The target is a C-type lysozyme inhibitor domain-containing protein from the SAR86 cluster.

Target sequence: MKIKLLTLMVSTPFFINATEIICAGQGNQGELIAIELNYFEAKKEVQIDDMLYPIQIDNKFAIAWSNTADGVDFVNILSKINGSLQVIMNDEEGNQNLRASLQCVEAKKALF

Starting minibinder sequence: SELAEQIKKARSTLDSGDKRGARLIIIIILSILEAFPIYVSEEDREELKELIEEAFDNPESREKYIEALEEAQ

Predicted structure:
């Protein structure tokens, strides 16, 4: 039953394509950081590992989203212009510190 | 616009008592305005200024963010 008509409609998700993006660079302590993310343009979401984050700004210049890890808030700005991903750490008083500055490419274009 | 929607979200978040959440949204807006040439209406700039003054307790942070907003034209 589940495989007939419903399977055809369910097996073709409306937003099936994600842009796979690979980012690499250094954190604020000089450590090497590499991140794989999936950009779901239609859903306005980014996926990092098994976590989905709603995109708060998605325009011709950038996508931006926030997250919290270990009680620390982060703002993430991925430039569509130059491929930079800036990860900004924010404290409760509103002070910003750059956590990481990474360079990103679309995965299918990352063959050197 | 997406910025106008985020400004409204920052206002409603702040008015609900979630200052931390409101500060995050404001920081995203200001970071985008600093990096990219995006038009912001006079009305939205005024509201952003009020949001900064209400959401941030540190006077140095308020001054820094208001200056960044004034330079973002």
């Amino acid at each position: 039953m589940k495989i007939k008509l419903l399977t055809l409609m369910v097996s073709t998700p409306f937003f099936i394509n994600a842009t796979e993006i690979i980012c690499a660079g250094q954190g604020n302590q000089g450590e090497l950081i590499a991140i794989e993310l999936n950009y779901f343009e239609a859903k306005k979401e980014v996926q990092i590992d098994d976590m989905l984050y709603p995109i708060q700004i998605d325009n011709k210049f950038a996508i931006a989203w926030s997250n919290t890890a270990d009680g620390v808030d982060f703002v993430n700005i991925l430039s569509k212009i130059n491929g930079s991903l800036q990860v900004i750490m924010n404290d409760e008083e509103g002070n910003q510190n750059l956590r990481a500055s990474l360079q990103c490419v679309e995965a299918k274009k990352a063959l050197f | 616009s997406e910025l106008a929607e985020q400004i409204k979200k920052a206002r409603s978040t702040l008015d609900s008592g979630d200052k931390r959440g409101a500060r995050l949204i404001i920081i995203i807006i200001l970071s985008i305005l600093e990096a990219f040439p995006i038009y912001v209406s006079e009305e939205d700039r005024e509201e952003l200024k009020e949001l900064i003054e209400e959401a941030f307790d540190n006077p140095e942070s308020r001054e820094k963010y208001i200056e960044a907003l004034e330079e973002a034209q």

All structures and binding changes described here are computational predictions, not measurements.

## Mutant 1: Ile32 to Pro

The starting design is the first template. Its Ile32, in helix 2, rests against the target's strand residues Ile57, Ala64 and Ile77. Changing it to Pro brings a large predicted loss, and the binder can no longer be placed reliably. Proline lacks the backbone NH that a helix needs, so it probably distorts helix 2 as well as removing hydrophobic contact.

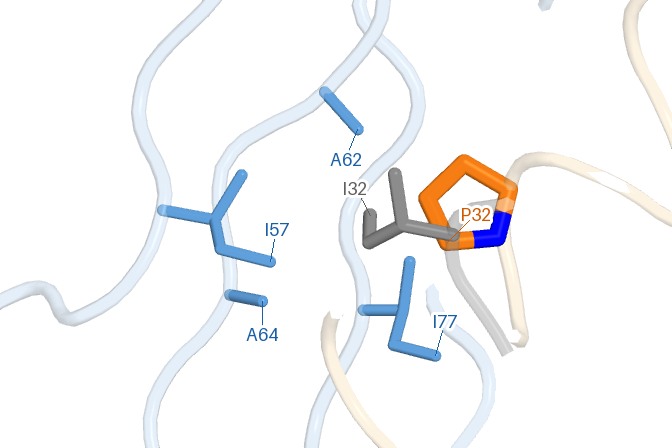
Ile32 to Pro, with the old side chain in gray, the new one in orange, and target Ile57, Ala62, Ala64 and Ile77 in blue. Throughout, dashed lines are the polar contacts of just the one model drawn; the text follows the consensus of the predictions, so the two can differ.

## Mutant 2: Ile28 to Val

One turn earlier, binder Ile28 touches target Gln56, Ile57, Trp65 and Val75. The Val mutant underperforms in silico, and its position on the target is uncertain. Valine is one carbon smaller and may not reach far enough to cover this largely nonpolar patch.

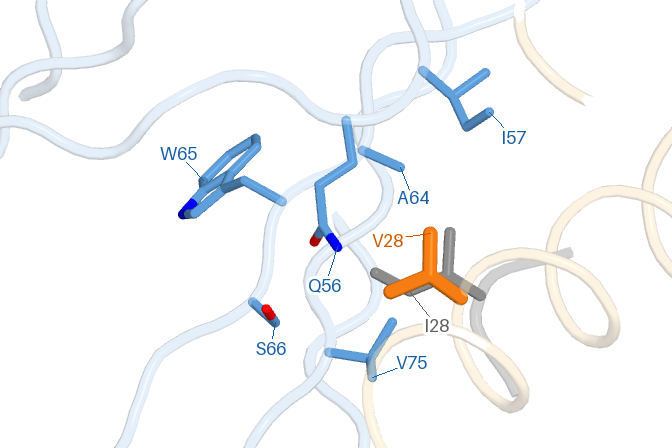
Ile28 to Val, near target Gln56, Ile57, Trp65 and Val75.

## Mutant 3: Phe56 to Ala

Phe56, in a binder loop, lies against target Gly94. Trimming it to Ala is predicted to be strongly deleterious, and no dependable complex emerges. Glycine leaves its backbone exposed, and a flat ring can probably cover that surface where a methyl group cannot.

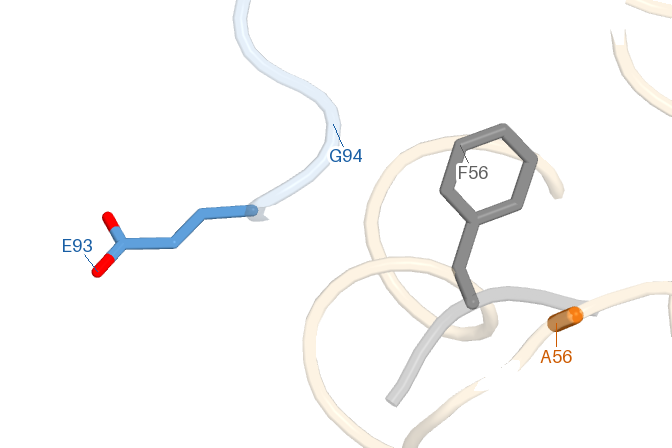
Phe56 to Ala, beside target Glu93 and Gly94.

## Mutant 4: Ile32 to Trp

Binder Ile32, which meets target Ile57, Ala64 and Ile77, now becomes Trp. The result is a large predicted loss, with no trustworthy placement of the binder. The indole is hydrophobic but likely too bulky for the space between helix and strands.

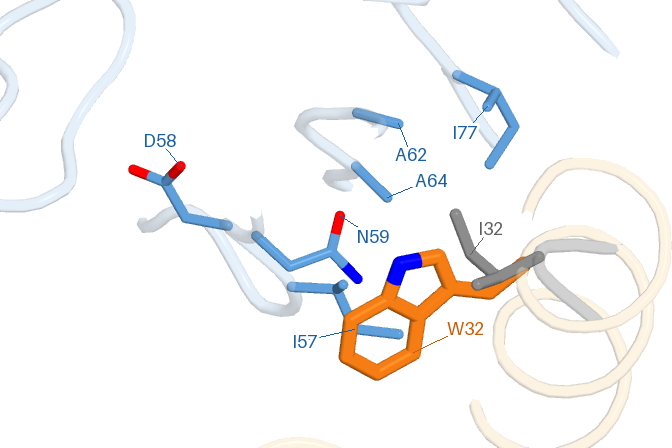
Ile32 to Trp, overlaid on the template's pose, with target residues including Ile57, Ala64 and Ile77.

## Mutant 5: Ser31 to His

Ser31, in binder helix 2, only grazes target Ile77, Ile88 and Gln96. With His here, the mutant outperforms the template in silico and replaces it.

The imidazole packs against both isoleucines and hydrogen-bonds to Gln96, so it probably suits a site that is partly nonpolar and partly polar. Elsewhere, binder Leu24 gains contact with target Ser66, while binder Glu2 lets go of target Asp58 and Asn59.

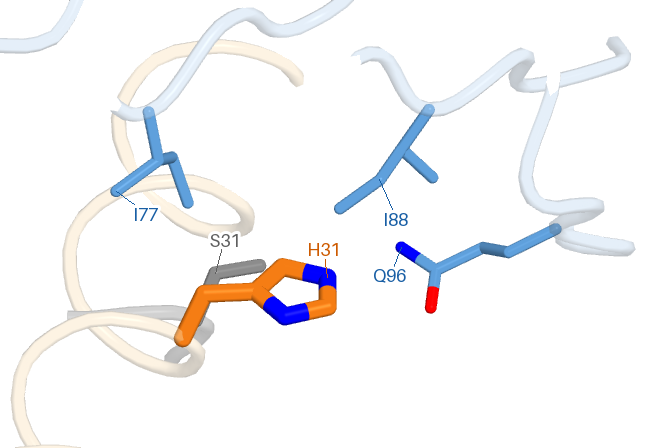
Ser31 to His, with target Ile77, Ile88 and Gln96.

## Mutant 6: Leu24 to Ile

Binder Leu24, in helix 2, sits against target Ser66 and Asp73. Swapping it for Ile gives a predicted loss. Ile24 keeps Asp73 but loses Ser66, and binder Ile28 comes away from target Trp65. The two side chains are isomers, so shape is the likely cause: isoleucine branches closer to the backbone.

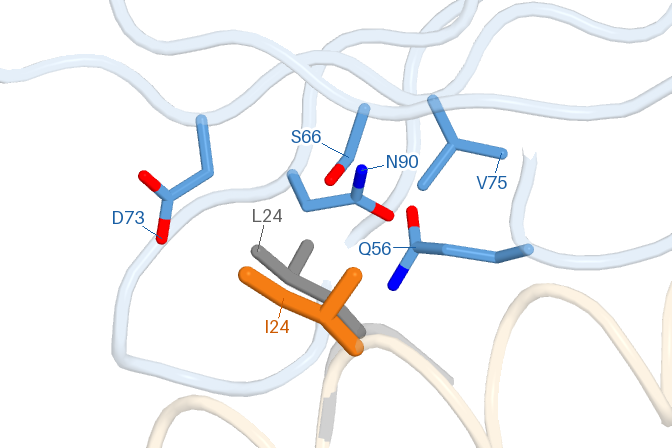
Leu24 to Ile, near target Ser66, Asp73, Val75 and Asn90.

## Mutant 7: Ile28 to Leu

In the current template, Ile28 contacts target Gln56, Ile57, Ala64, Trp65 and Val75. The edit to Leu is predicted to be beneficial and is carried forward.

Leu28 keeps all these partners except Ile57, and binder Glu2 now touches target Ile57 and Asp58, hydrogen-bonding to the latter's backbone. Unlike Ile and Val, leucine has no branch at the β-carbon, which may suit the helix and let it seat better.

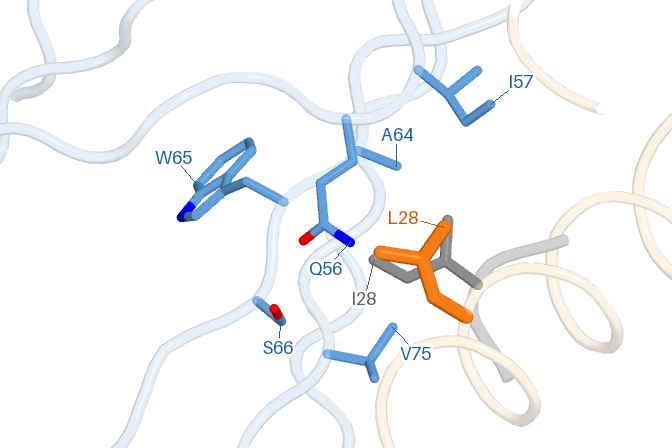
Ile28 to Leu, among target Gln56, Ile57, Ala64, Trp65 and Val75.

## Mutant 8: Ile25 to Leu

Ile25, also in binder helix 2, just brushes target Gln56. Leu at this position underperforms in silico. It packs against Gln56, but binder Gln6 loses a hydrogen bond to that residue, and binder Glu2 loses its packing with target Ile57 and Asp58. The new contact may come at the expense of helix 1.

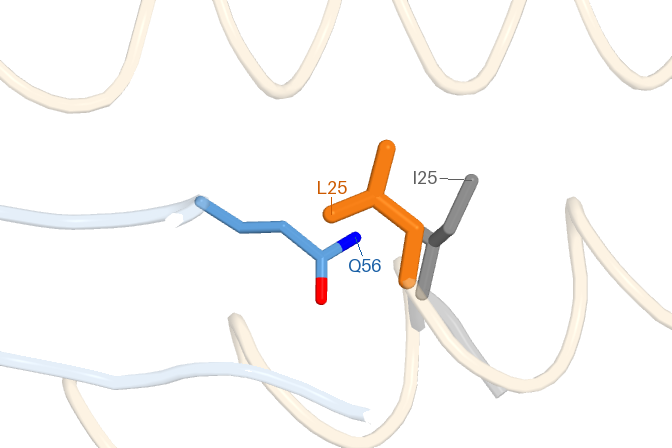
Ile25 to Leu, next to target Gln56.

## Mutant 9: Ile27 to Ala and Val40 to Leu

Binder Ile27, in helix 2, leans on target Asn90, while Val40, in a binder loop, has no lasting contact with the target. Changing them to Ala and Leu, respectively, yields a predicted gain, and both edits enter the template.

Ala27 only skims target Val75, Asn90 and Gln96, Leu40 remains off the interface, and binder Leu3 now reaches target Ile57. A smaller residue at 27 might ease the fit beside polar side chains, but neither edit is tested alone, so neither can take the credit.

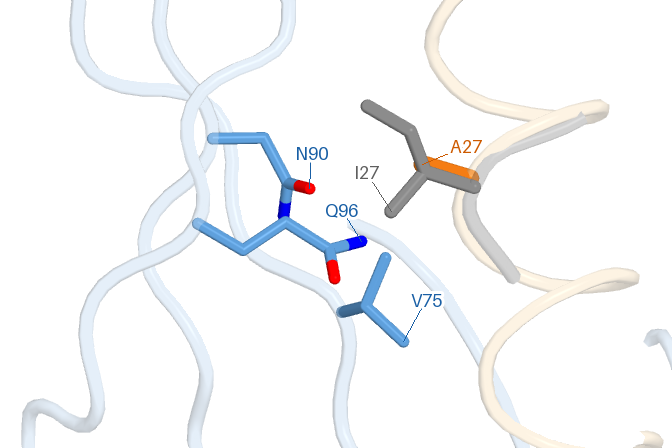
Ile27 to Ala, with target Val75, Asn90 and Gln96.

## Mutant 10: Ile25 to Leu and Leu28 to Ile

Binder Ile25 lightly touches target Gln56, and binder Leu28 covers target Gln56, Ala64, Trp65 and Val75. Exchanging their identities is predicted to be deleterious. Leu25 hardly engages Gln56, Ile28 adds target Ile57, and binder Glu2 loses its hold on Ile57 and Asp58. This roughly reverses the changes in mutant 7, though either edit could contribute.

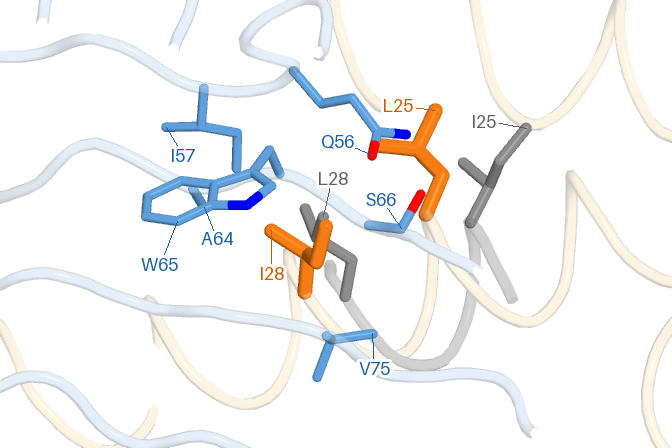
Ile25 to Leu and Leu28 to Ile, near target Gln56, Ile57, Ala64, Trp65 and Val75.

## Mutant 11: Leu14 to Ile

Leu14, in binder helix 1, makes no consistent contact with the target. The edit to Ile is predicted to be neutral and is not kept. Ile14 also stays clear of the target, which probably explains the tolerance, although binder Tyr65 loses its hydrogen bond to the backbone of target Gly94.

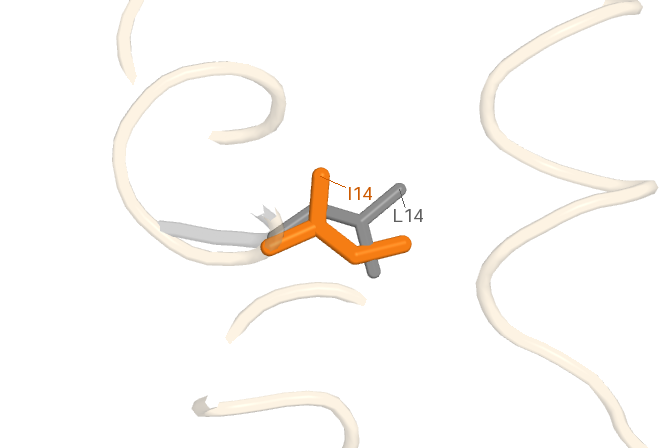
Leu14 to Ile, with no target residue near enough to show.

## Mutant 12: Leu28 to Ile

Binder Leu28, lying on target Gln56, Ala64, Trp65 and Val75, now returns to Ile on its own. A large predicted loss follows. Ile28 misses Ala64, and binder Leu24 and Phe36 part from target Ser66 and Ile77, respectively. This supports a preference for leucine's shape, though the contacts do not clearly explain why the loss is milder in mutant 10.

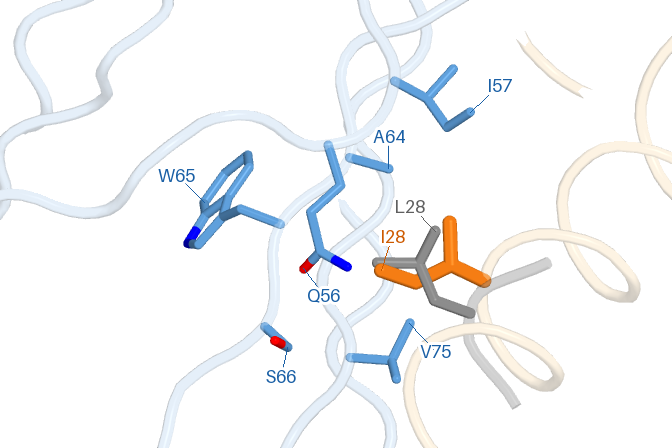
Leu28 to Ile, with target Gln56, Ala64, Trp65, Ser66 and Val75.

## Mutant 13: Ser61 to Leu

Ser61, in binder helix 4, hydrogen-bonds to the backbone of target Glu93. The Leu mutant outperforms in silico and becomes the template.

Leu61 gives up that bond and lies along target Glu93, Gly94 and Asn95. Binder Leu24 also picks up target Val75, while binder Phe36 loses target Ile77. The broader packing probably outweighs a hydrogen bond that water could replace.

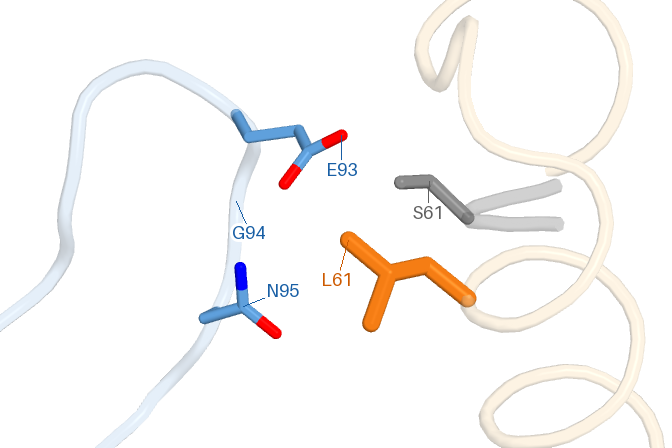
Ser61 to Leu, alongside target Glu93, Gly94 and Asn95.

## Mutant 14: Phe56 to Tyr

Binder Phe56, the loop residue over target Gly94, gains a hydroxyl as Tyr. The prediction is neutral, so the template keeps Phe. Tyr56 covers Gly94 too, which together with the Ala mutant suggests that the ring is what matters.

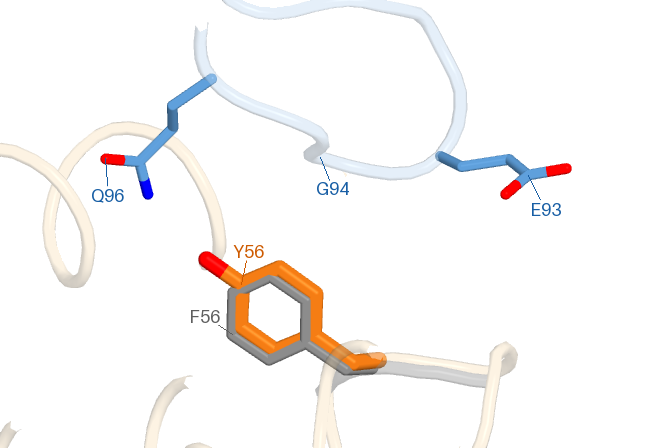
Phe56 to Tyr, near target Glu93, Gly94 and Gln96.

## Mutant 15: Gln6 to Asp

Gln6, in binder helix 1, touches target Gln56 and Ile57 and hydrogen-bonds to both the backbone and side chain of Gln56. Replacing it with Asp produces a predicted loss.

Asp6 retains only Ile57, and binder Glu2 disengages from target Ile57 and Asp58. Extra packing by binder Leu28, Ile32 and Phe36 does not compensate. Aspartate is shorter and its carboxylate cannot donate hydrogen bonds, which likely loosens helix 1 from the target.

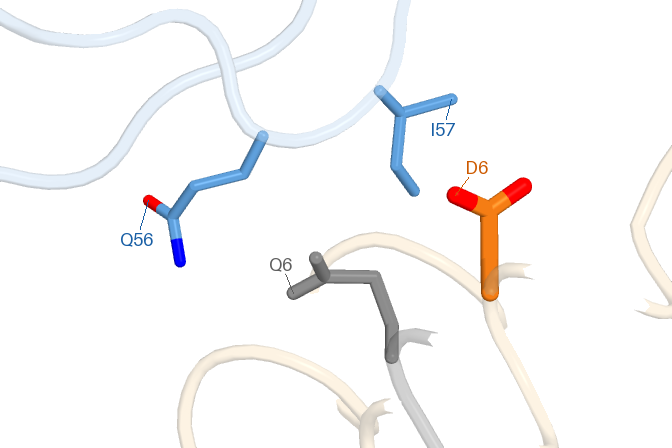
Gln6 to Asp, beside target Gln56 and Ile57.

## Mutant 16: Phe36 to Tyr

Phe36, in the binder loop after helix 2, nestles against target Phe61, Ala62 and Ser79. Tyr is predicted to be deleterious here. Its ring keeps Phe61 and Ala62 but loses Ser79, while binder Ile32 gains target Ile57. The hydroxyl may be hard to fit or costly to bury at this site.

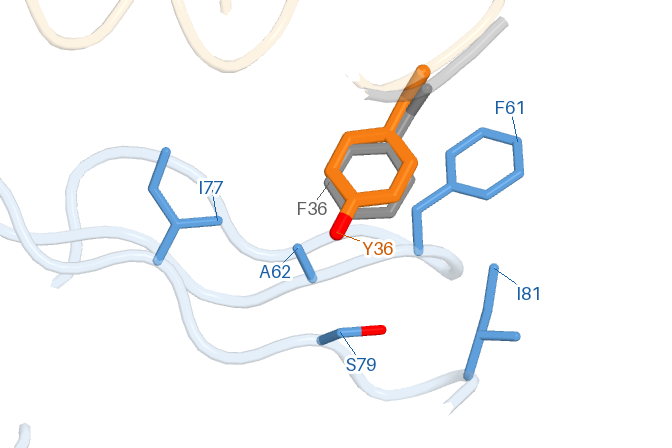
Phe36 to Tyr, among target Phe61, Ala62, Ile77, Ser79 and Ile81.

## Mutant 17: Phe36 to Asn

The same binder Phe36, against target Phe61, Ala62 and Ser79, becomes Asn. This mutant underperforms by a wide margin in silico, and its binding mode cannot be predicted reliably. A small polar amide probably leaves this mostly hydrophobic patch uncovered.

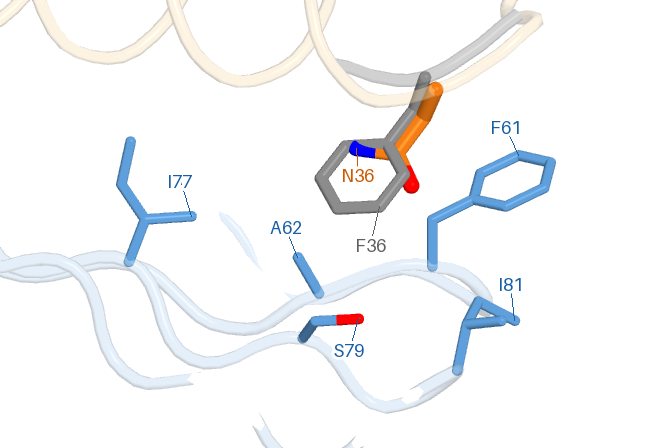
Phe36 to Asn, with target Phe61, Ala62, Ile77, Ser79 and Ile81.

## The final design

The best design overall is mutant 13, which carries Ile27 to Ala, Ile28 to Leu, Ser31 to His, Val40 to Leu and Ser61 to Leu. It shows a large predicted gain over the start, and its interface is modelled with confidence.

Final sequence: SELAEQIKKARSTLDSGDKRGARLIIALILHILEAFPIYLSEEDREELKELIEEAFDNPELREKYIEALEEAQ

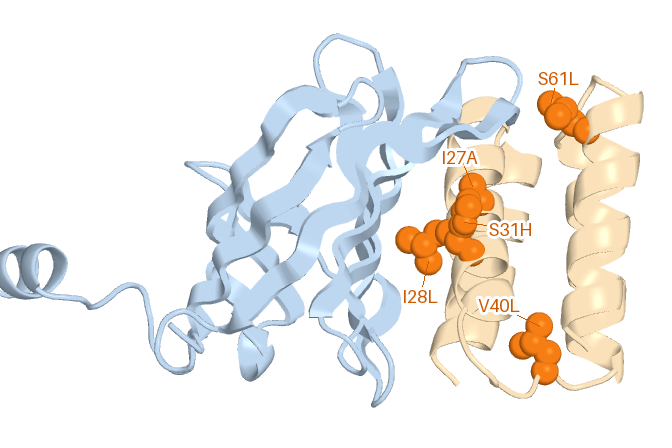
The final complex, with the target in pale blue, the binder in pale orange, and side chains that differ from the start as orange spheres.

## What this target wants

The predictions favor a binder that lays helix 2 across the target's strands, with Leu at 24 and 28 and Ile at 32 covering the surface around target Ala64, Trp65, Val75 and Ile77. His at binder position 31 adds both packing and a hydrogen bond to target Gln96. Ala27 and Leu40 are supported only as a pair.

Around this core, they favor Phe at 36 against target Phe61, an aromatic ring at 56 over target Gly94, Leu at 61 along target Glu93 through Asn95, and Gln at 6 to bond with target Gln56. A modelled salt bridge joins binder Arg20 to target Asp73, but no edit tests it.

They disfavor β-branched replacements at binder positions 24 and 28, Leu at 25, Pro or a side chain as bulky as Trp at 32, polar groups at 36, Asp at 6, and removal of the ring at 56.